A phenylalanine sits near the start of a helix on this target, offering its ring to anything that docks there. The target is a bacterial response regulatory domain-containing protein, and its partner here was a helical minibinder of 91 residues. All structures were computed, and the effect of each change was judged from a predicted interface, not measured.

Target sequence: MTVQCPSCGARFRIDRSQAERSSGKIRCTKCQAGFEVKVPKVEKREEAGWGDHSAVEEKQVKKILVVDDAKFFREVVIDILQHLPMEILKASDGEEALRIAREERPALIILDLKLPKLDGYQLIGEIRSDPALKWTKILAMSSIYRQKGEVDKVLDAGADDFLNKSFRPDELLGLVGRLLEQ

Starting binder: MSEREELIEEAYDQLFEFFEILYKAGVDEYAYEFYKVLFDRNLSLEDLLEMMTDEELEEVLDLAENYEDEDEEEEVMEKIIRIRRRVLRRN

Folding the sequences together gives this model.
Amino acid sequence: MTVQCPSCGARFRIDRSQAERSSGKIRCTKCQAGFEVKVPKVEKREEAGWGDHSAVEEKQVKKILVVDDAKFFREVVIDILQHLPMEILKASDGEEALRIAREERPALIILDLKLPKLDGYQLIGEIRSDPALKWTKILAMSSIYRQKGEVDKVLDAGADDFLNKSFRPDELLGLVGRLLEQ
Amino acid sequence: MSEREELIEEAYDQLFEFFEILYKAGVDEYAYEFYKVLFDRNLSLEDLLEMMTDEELEEVLDLAENYEDEDEEEEVMEKIIRIRRRVLRRN
């Protein structure tokens, strides 16, 4: 099982027998801080998640899908995100976005609410109704000046967060980082 | 809302509409360049507008609203870029 030290943030692997032998108390191999881990009940799916399957998951590049019909804005967002260890996918309308989301199963979709063919609210609804995409994070974007009442509507529709298209780059990066850690 | 805040909102809305017009006209590289200069400085569009004088806001608004010809898009954008450059140099 993989654990993270609450003091220094180091991630390291321990086996279940080691955790059980110490009654869930372990020391960080980097900073020597003692802390407790909850030893999960052994179920075949959960145990498989930390073994060879964990190594396979670490080799998969997570994906962000950026959806906006304005090419210039997609390219600006991509330039801001380009240093993340993520694959960046693009779509110019809601129908294309939904097709790509189903095929690629991105970790995060950044979408403009104003989209041709399938608008952003419809797209959120389609994503949330698809069991294969229920864990996909959604950041909705709008150009409405100072978010006049739109944020609650977007969150009620199923988006995980909202950002005005007049953003500072550090605001976008902060939201993306937070959403990907959930 | 103050008269200045109304100017900022109007300029904000008209610039986003103008950038969409540039995109649909196939000359959206100017909008990209405009944003990239701001983003390299960690500035939003609203940050830029709040740095402008009322006269600069009115000039941007007039430029974004009143172009009449498909051939004017680049000239209008160049004038808006000159205003942005002046504002950023001052601040």

In the starting model, that ring, the target's Phe72, was surrounded by the binder's first two helices. The second helix continued across a hydrophobic patch formed by the target's Val76, Ile80, Phe167 and Pro169, while the first and third met the target loop carrying Tyr145 and Arg146. Each mutant was made from the best design so far, called the parent sequence.

## Mutant 1: E20Y, Y35F, F39M

With E20Y, Y35F and F39M together, the binder was predicted to bind more tightly. Its Glu20 had formed a salt bridge with the target's Lys114, whereas Tyr20 found no consistent partner. On the second helix, Phe35 lay against the target's Phe72 and Val76 just as tyrosine had, and Met39 kept Val76, Ile80 and Pro169 but let go of Phe167.

Shedding a hydroxyl and adding a flexible side chain may suit this greasy surface, though no single change can take the credit. All three were carried into the new parent sequence.

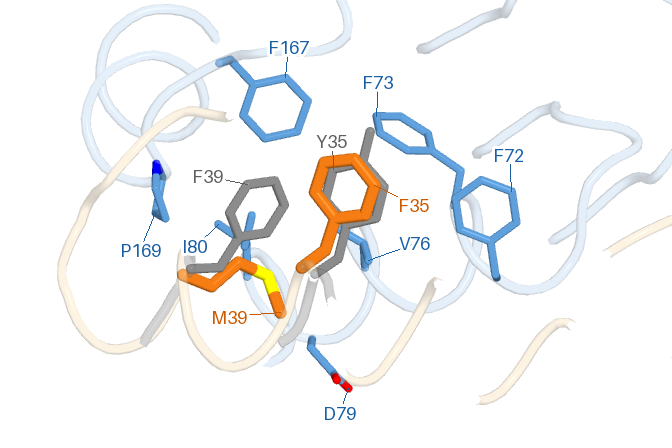
F39M and Y35F, with old side chains in gray, new ones in orange, and target residues including Phe72, Val76 and Ile80 in blue. Throughout, dashed lines are the polar contacts of just the one model drawn; the text goes by what most predictions agree on, which may be fewer bonds.

## Mutant 2: Y12F, D28S, E46F

Computed binding fell sharply with Y12F, D28S and E46F. The binder's Phe12 stayed in place but had no hydroxyl to offer the target's Asn164, and Ser28 lost aspartate's hydrogen bond to the Phe72 backbone. On the third helix, Phe46 still touched the target's Tyr145 but gave up a hydrogen bond to it and a salt bridge to Arg146. The binder's Glu50 lost that arginine too. The missing polar interactions probably explain the drop, and the changes were discarded.

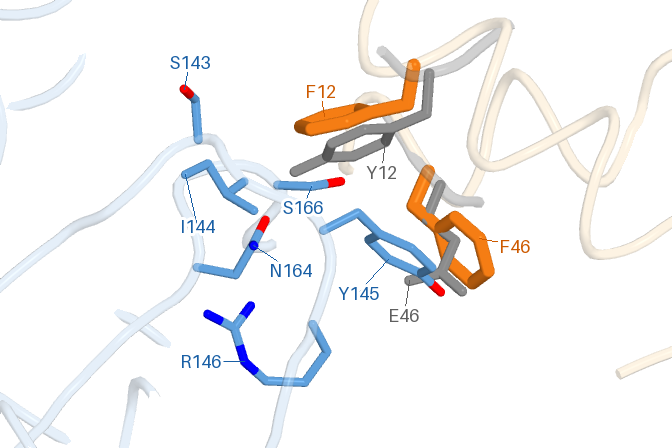
Y12F and E46F beside the target's Tyr145, Arg146 and Asn164.

## Mutant 3: S44A

S44A left predicted affinity about the same. In the loop after the binder's second helix, Ser44 had rested against the target's Phe167 and Arg168, and alanine kept only Phe167. The hydroxyl apparently mattered little, and the parent sequence stood.

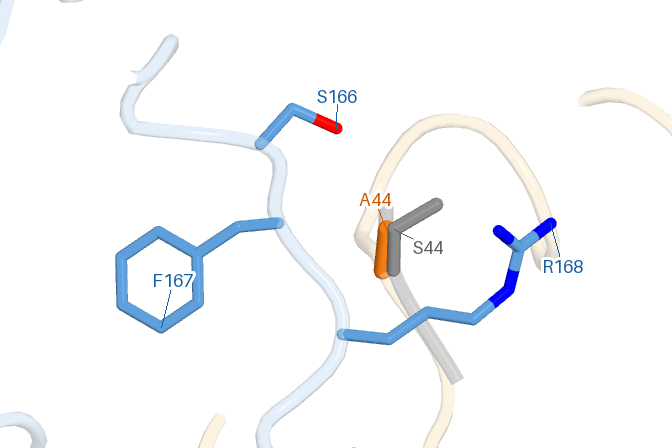
S44A near the target's Ser166, Phe167 and Arg168.

## Mutant 4: N42H

The N42H mutant was predicted to bind much more weakly. In the same binder loop, Asn42 had hydrogen-bonded to both the side chain and backbone of the target's Asp170. Histidine made neither bond and only grazed Arg168 and Pro169. Its bulkier ring probably could not reproduce the amide's geometry, so asparagine stayed.

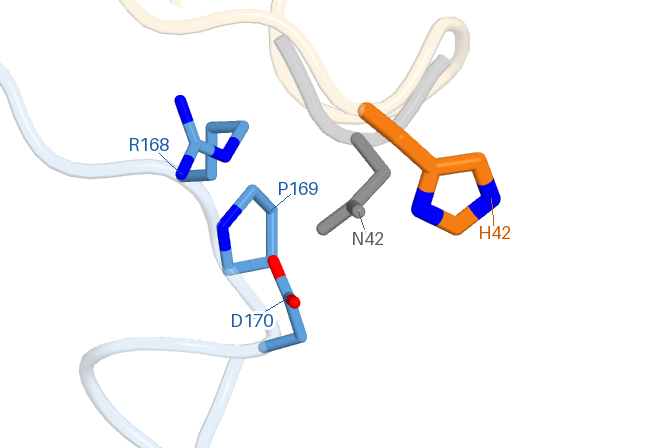
N42H with the target's Arg168, Pro169 and Asp170.

## Mutant 5: E9R, D28G, E46D

Combining E9R, D28G and E46D made little difference to computed binding, and none was kept. The binder's Arg9 leaned on the target's Tyr145 as glutamate had, while Gly28 lost the bond to the Phe72 backbone. The shorter Asp46 gave up Tyr145 but held the Arg146 salt bridge and a backbone hydrogen bond to Ser166.

Since this mutant tolerated losing Asp28, the drop in mutant 2 more likely came from the binder's Tyr12 hydroxyl, the charge at position 46, or both.

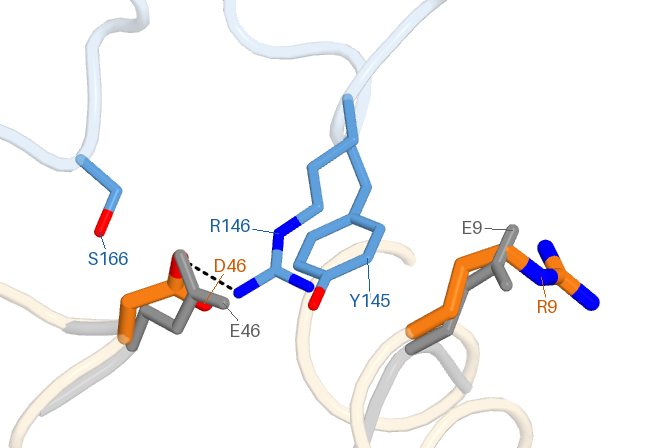
E46D and E9R around the target's Tyr145, Arg146 and Ser166.

## Mutant 6: L43S

Predicted affinity was far lower after L43S, which was dropped. The binder's Leu43 had only brushed the target's Phe167, Arg168 and Pro169, yet the serine mutant could not be placed reliably on the target. Such light contacts do not explain the loss. Leucine may instead brace the binder's own loop.

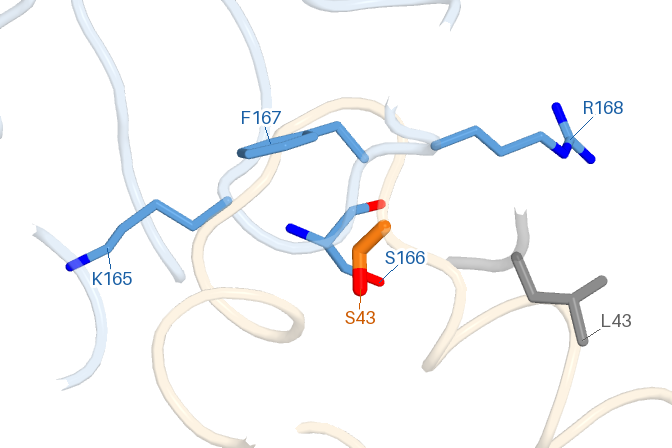
L43S, laid onto the parent sequence's pose, near target residues Lys165 through Arg168.

## Mutant 7: Y23D

Computed binding went up with Y23D. On the binder's first helix, Tyr23 had hydrogen-bonded to the backbone of the target's Asp69. Aspartate bonded instead to the backbone of Lys71 and Phe72, where a target helix begins. The first turn of a helix has unpaired NH groups and a partial positive charge, so a carboxylate probably makes a good cap.

Nearby contacts shifted too. The binder's Tyr20 now touched Phe72 and hydrogen-bonded to the target's Ser143, Asp28 traded its Phe72 hydrogen bond for contact with Lys71, and the binder's Tyr32 eased away from the target's Asp79. This mutant became the parent sequence.

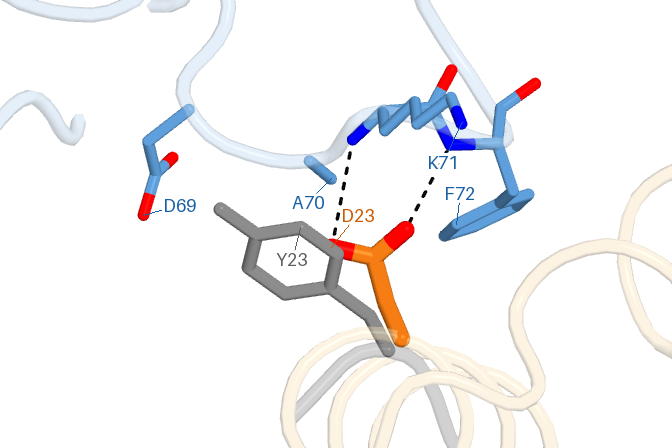
Y23D, with the old binder laid onto the new pose, beside the target's Asp69, Ala70, Lys71 and Phe72.

## Mutant 8: F16M, L45Q, D54E

F16M, L45Q and D54E together left predicted affinity essentially unchanged. The binder's Phe16 had pressed against the target's Ser143 and Lys165, while methionine only skimmed Ser143 and Phe72. Gln45 lost leucine's backbone hydrogen bond to the target's Ser166, and binder position 54 remained without a partner. The lost contacts seemed dispensable, but nothing was carried forward.

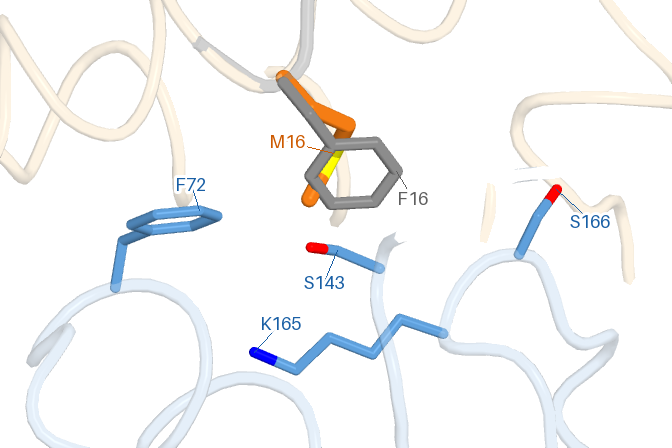
F16M among the target's Phe72, Ser143, Lys165 and Ser166.

## Mutant 9: D40A

The D40A mutant was predicted to bind about as tightly as the parent sequence, which stayed. Neither residue at this spot on the binder's second helix made lasting contact with the target. The binder's Tyr32 settled back against the target's Asp79 with no evident benefit.

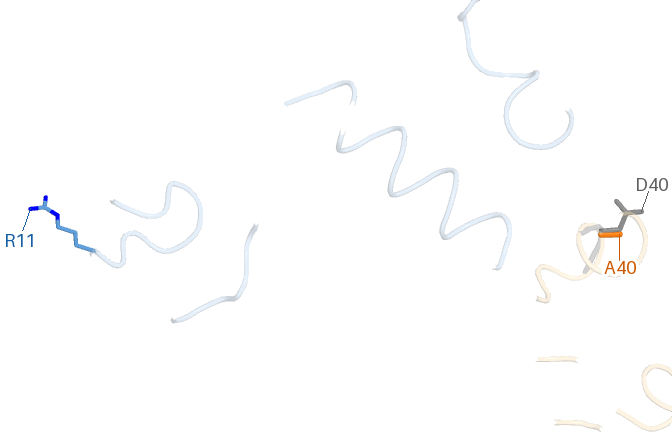
D40A with the target's Arg11.

## Mutant 10: D54E

On its own, D54E left computed binding level. Both acids on the binder's fourth helix were out of the target's reach, so an extra methylene presumably had nothing to act on. Aspartate was retained.

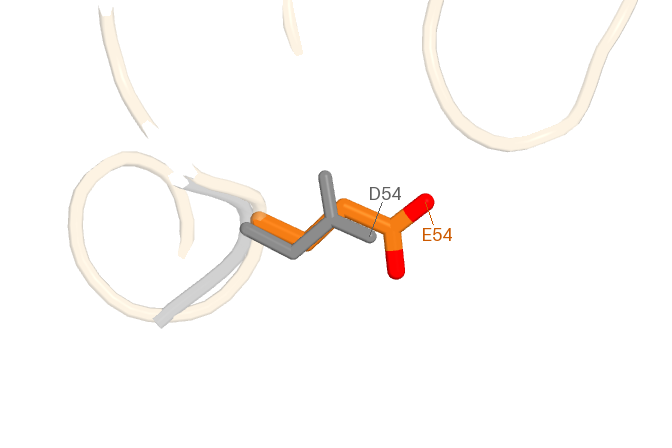
D54E, with no target residue close enough to draw.

## Mutant 11: F16L, D23G, D40E

A mutant carrying F16L, D23G and D40E was predicted to bind more weakly and was set aside. The binder's Gly23 lost both hydrogen bonds to the start of the target helix, Leu16 kept the target's Ser143 but not Lys165, and Glu40 found no partner. Also gone were the bond from the binder's Tyr20 to Ser143 and the salt bridge from its Asp28 to Lys71.

Positions 16 and 40 had tolerated other changes, so losing the helix cap is the likeliest cause, although it was not tested alone.

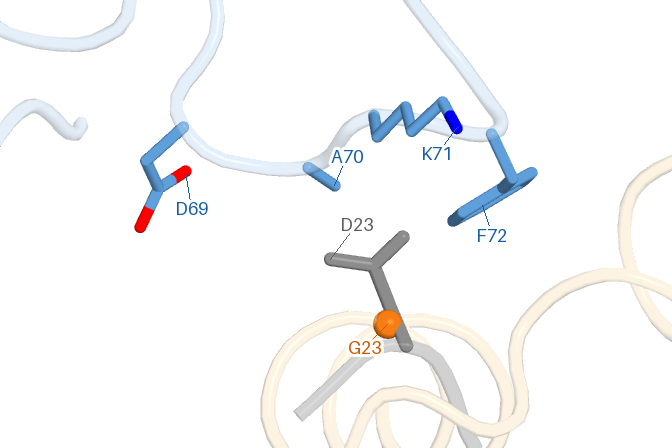
D23G beside the target's Asp69, Ala70, Lys71 and Phe72.

## Mutant 12: D13G

Predicted affinity held steady with D13G. Asp13, on the binder's first helix, had made only glancing contact with the target's Ser143 and Tyr145, so glycine apparently had little to lose by making none. The change was not adopted.

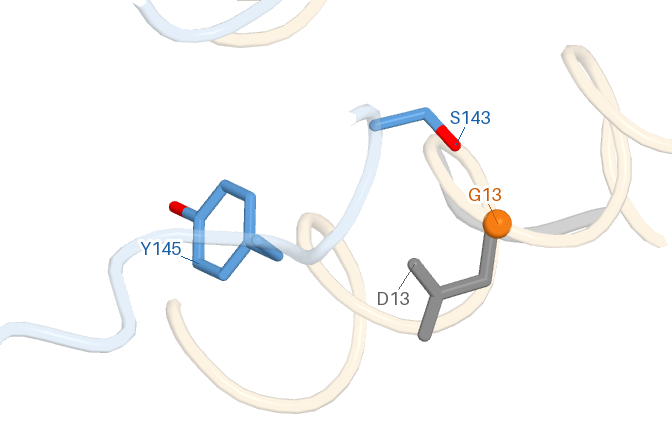
D13G near the target's Ser143 and Tyr145.

## Mutant 13: F16M

Tried alone, F16M had no clear effect on computed binding. Methionine gave up the target's Ser143 and Lys165 and merely grazed Phe72. Elsewhere, the binder's Ile8 left the target's Tyr145, and its Tyr20 and Leu45 lost hydrogen bonds to Ser143 and Ser166. The contacts do not explain why this cost so little. Phe16 remained.

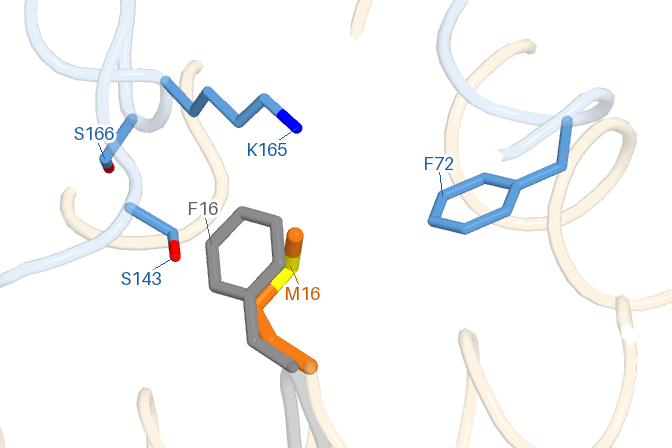
F16M with the target's Phe72, Ser143, Lys165 and Ser166.

## Mutant 14: D69S

D69S left predicted affinity where it was and was not kept. This was the binder's own Asp69, on its fourth helix, where neither aspartate nor serine engaged the target.

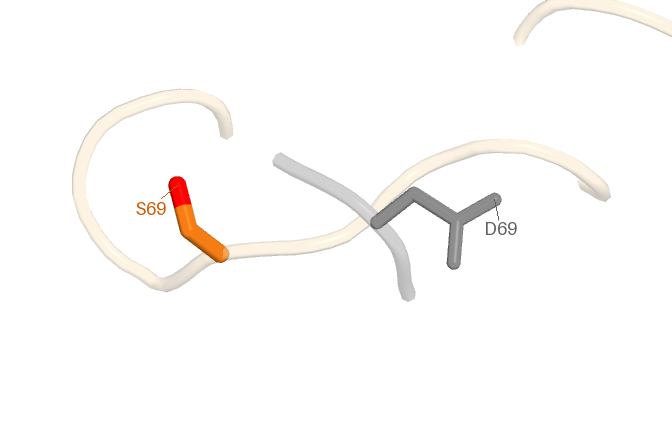
D69S, with the old binder laid onto the new pose and no target residue near enough to draw.

## Mutant 15: D13E

With D13E, computed binding was again much the same. The longer acid on the binder's first helix only brushed the target's Tyr145, consistent with a tolerant position at the rim of the interface. The parent sequence stayed as it was.

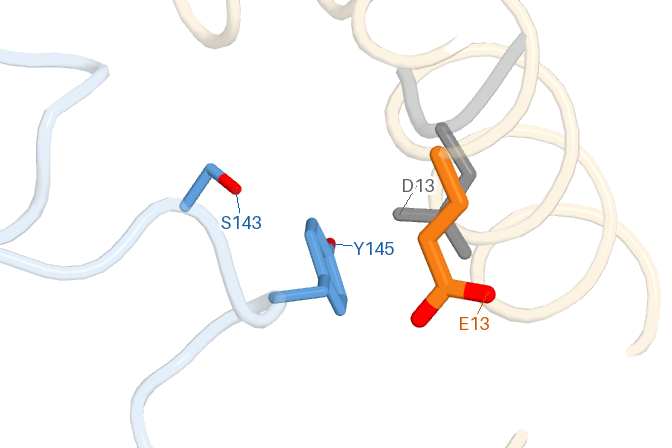
D13E near the target's Ser143 and Tyr145.

## The final design

The best design was mutant 7, carrying E20Y, Y23D, Y35F and F39M. It was predicted to bind far more tightly than the starting binder, with a confidently modelled interface.

Final binder: MSEREELIEEAYDQLFEFFYILDKAGVDEYAYEFFKVLMDRNLSLEDLLEMMTDEELEEVLDLAENYEDEDEEEEVMEKIIRIRRRVLRRN

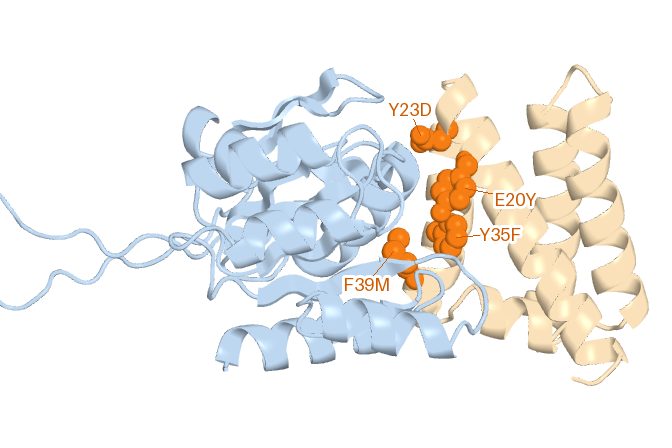
The whole final complex, with the target in pale blue, the binder in pale orange and side chains that differ from the start as orange spheres.

## What this target wants

The predictions favor a nonpolar center with well-placed polar groups around it. In the best design, the binder's Phe19, Tyr20, Ala31 and Phe35 surrounded the target's Phe72, while Tyr32, Phe35 and Met39 covered the surface around Val76. The changes at 20, 35 and 39 were tested only as a set.

At the edges, the predictions favor aspartate at binder position 23 to cap the target helix, asparagine at 42 to meet the target's Asp170, and leucine at 43, perhaps to hold that loop in shape. Less directly, they support a tyrosine at 12 to reach the target's Asn164 and an acid at 46 to pair with Arg146.

Histidine at 42 and serine at 43 are the clearest choices to avoid, along with the combinations that stripped polar groups from 12 and 46 or put glycine at 23. The changes tried alone at binder positions 13, 16, 40, 44, 54 and 69 made little difference to predicted affinity.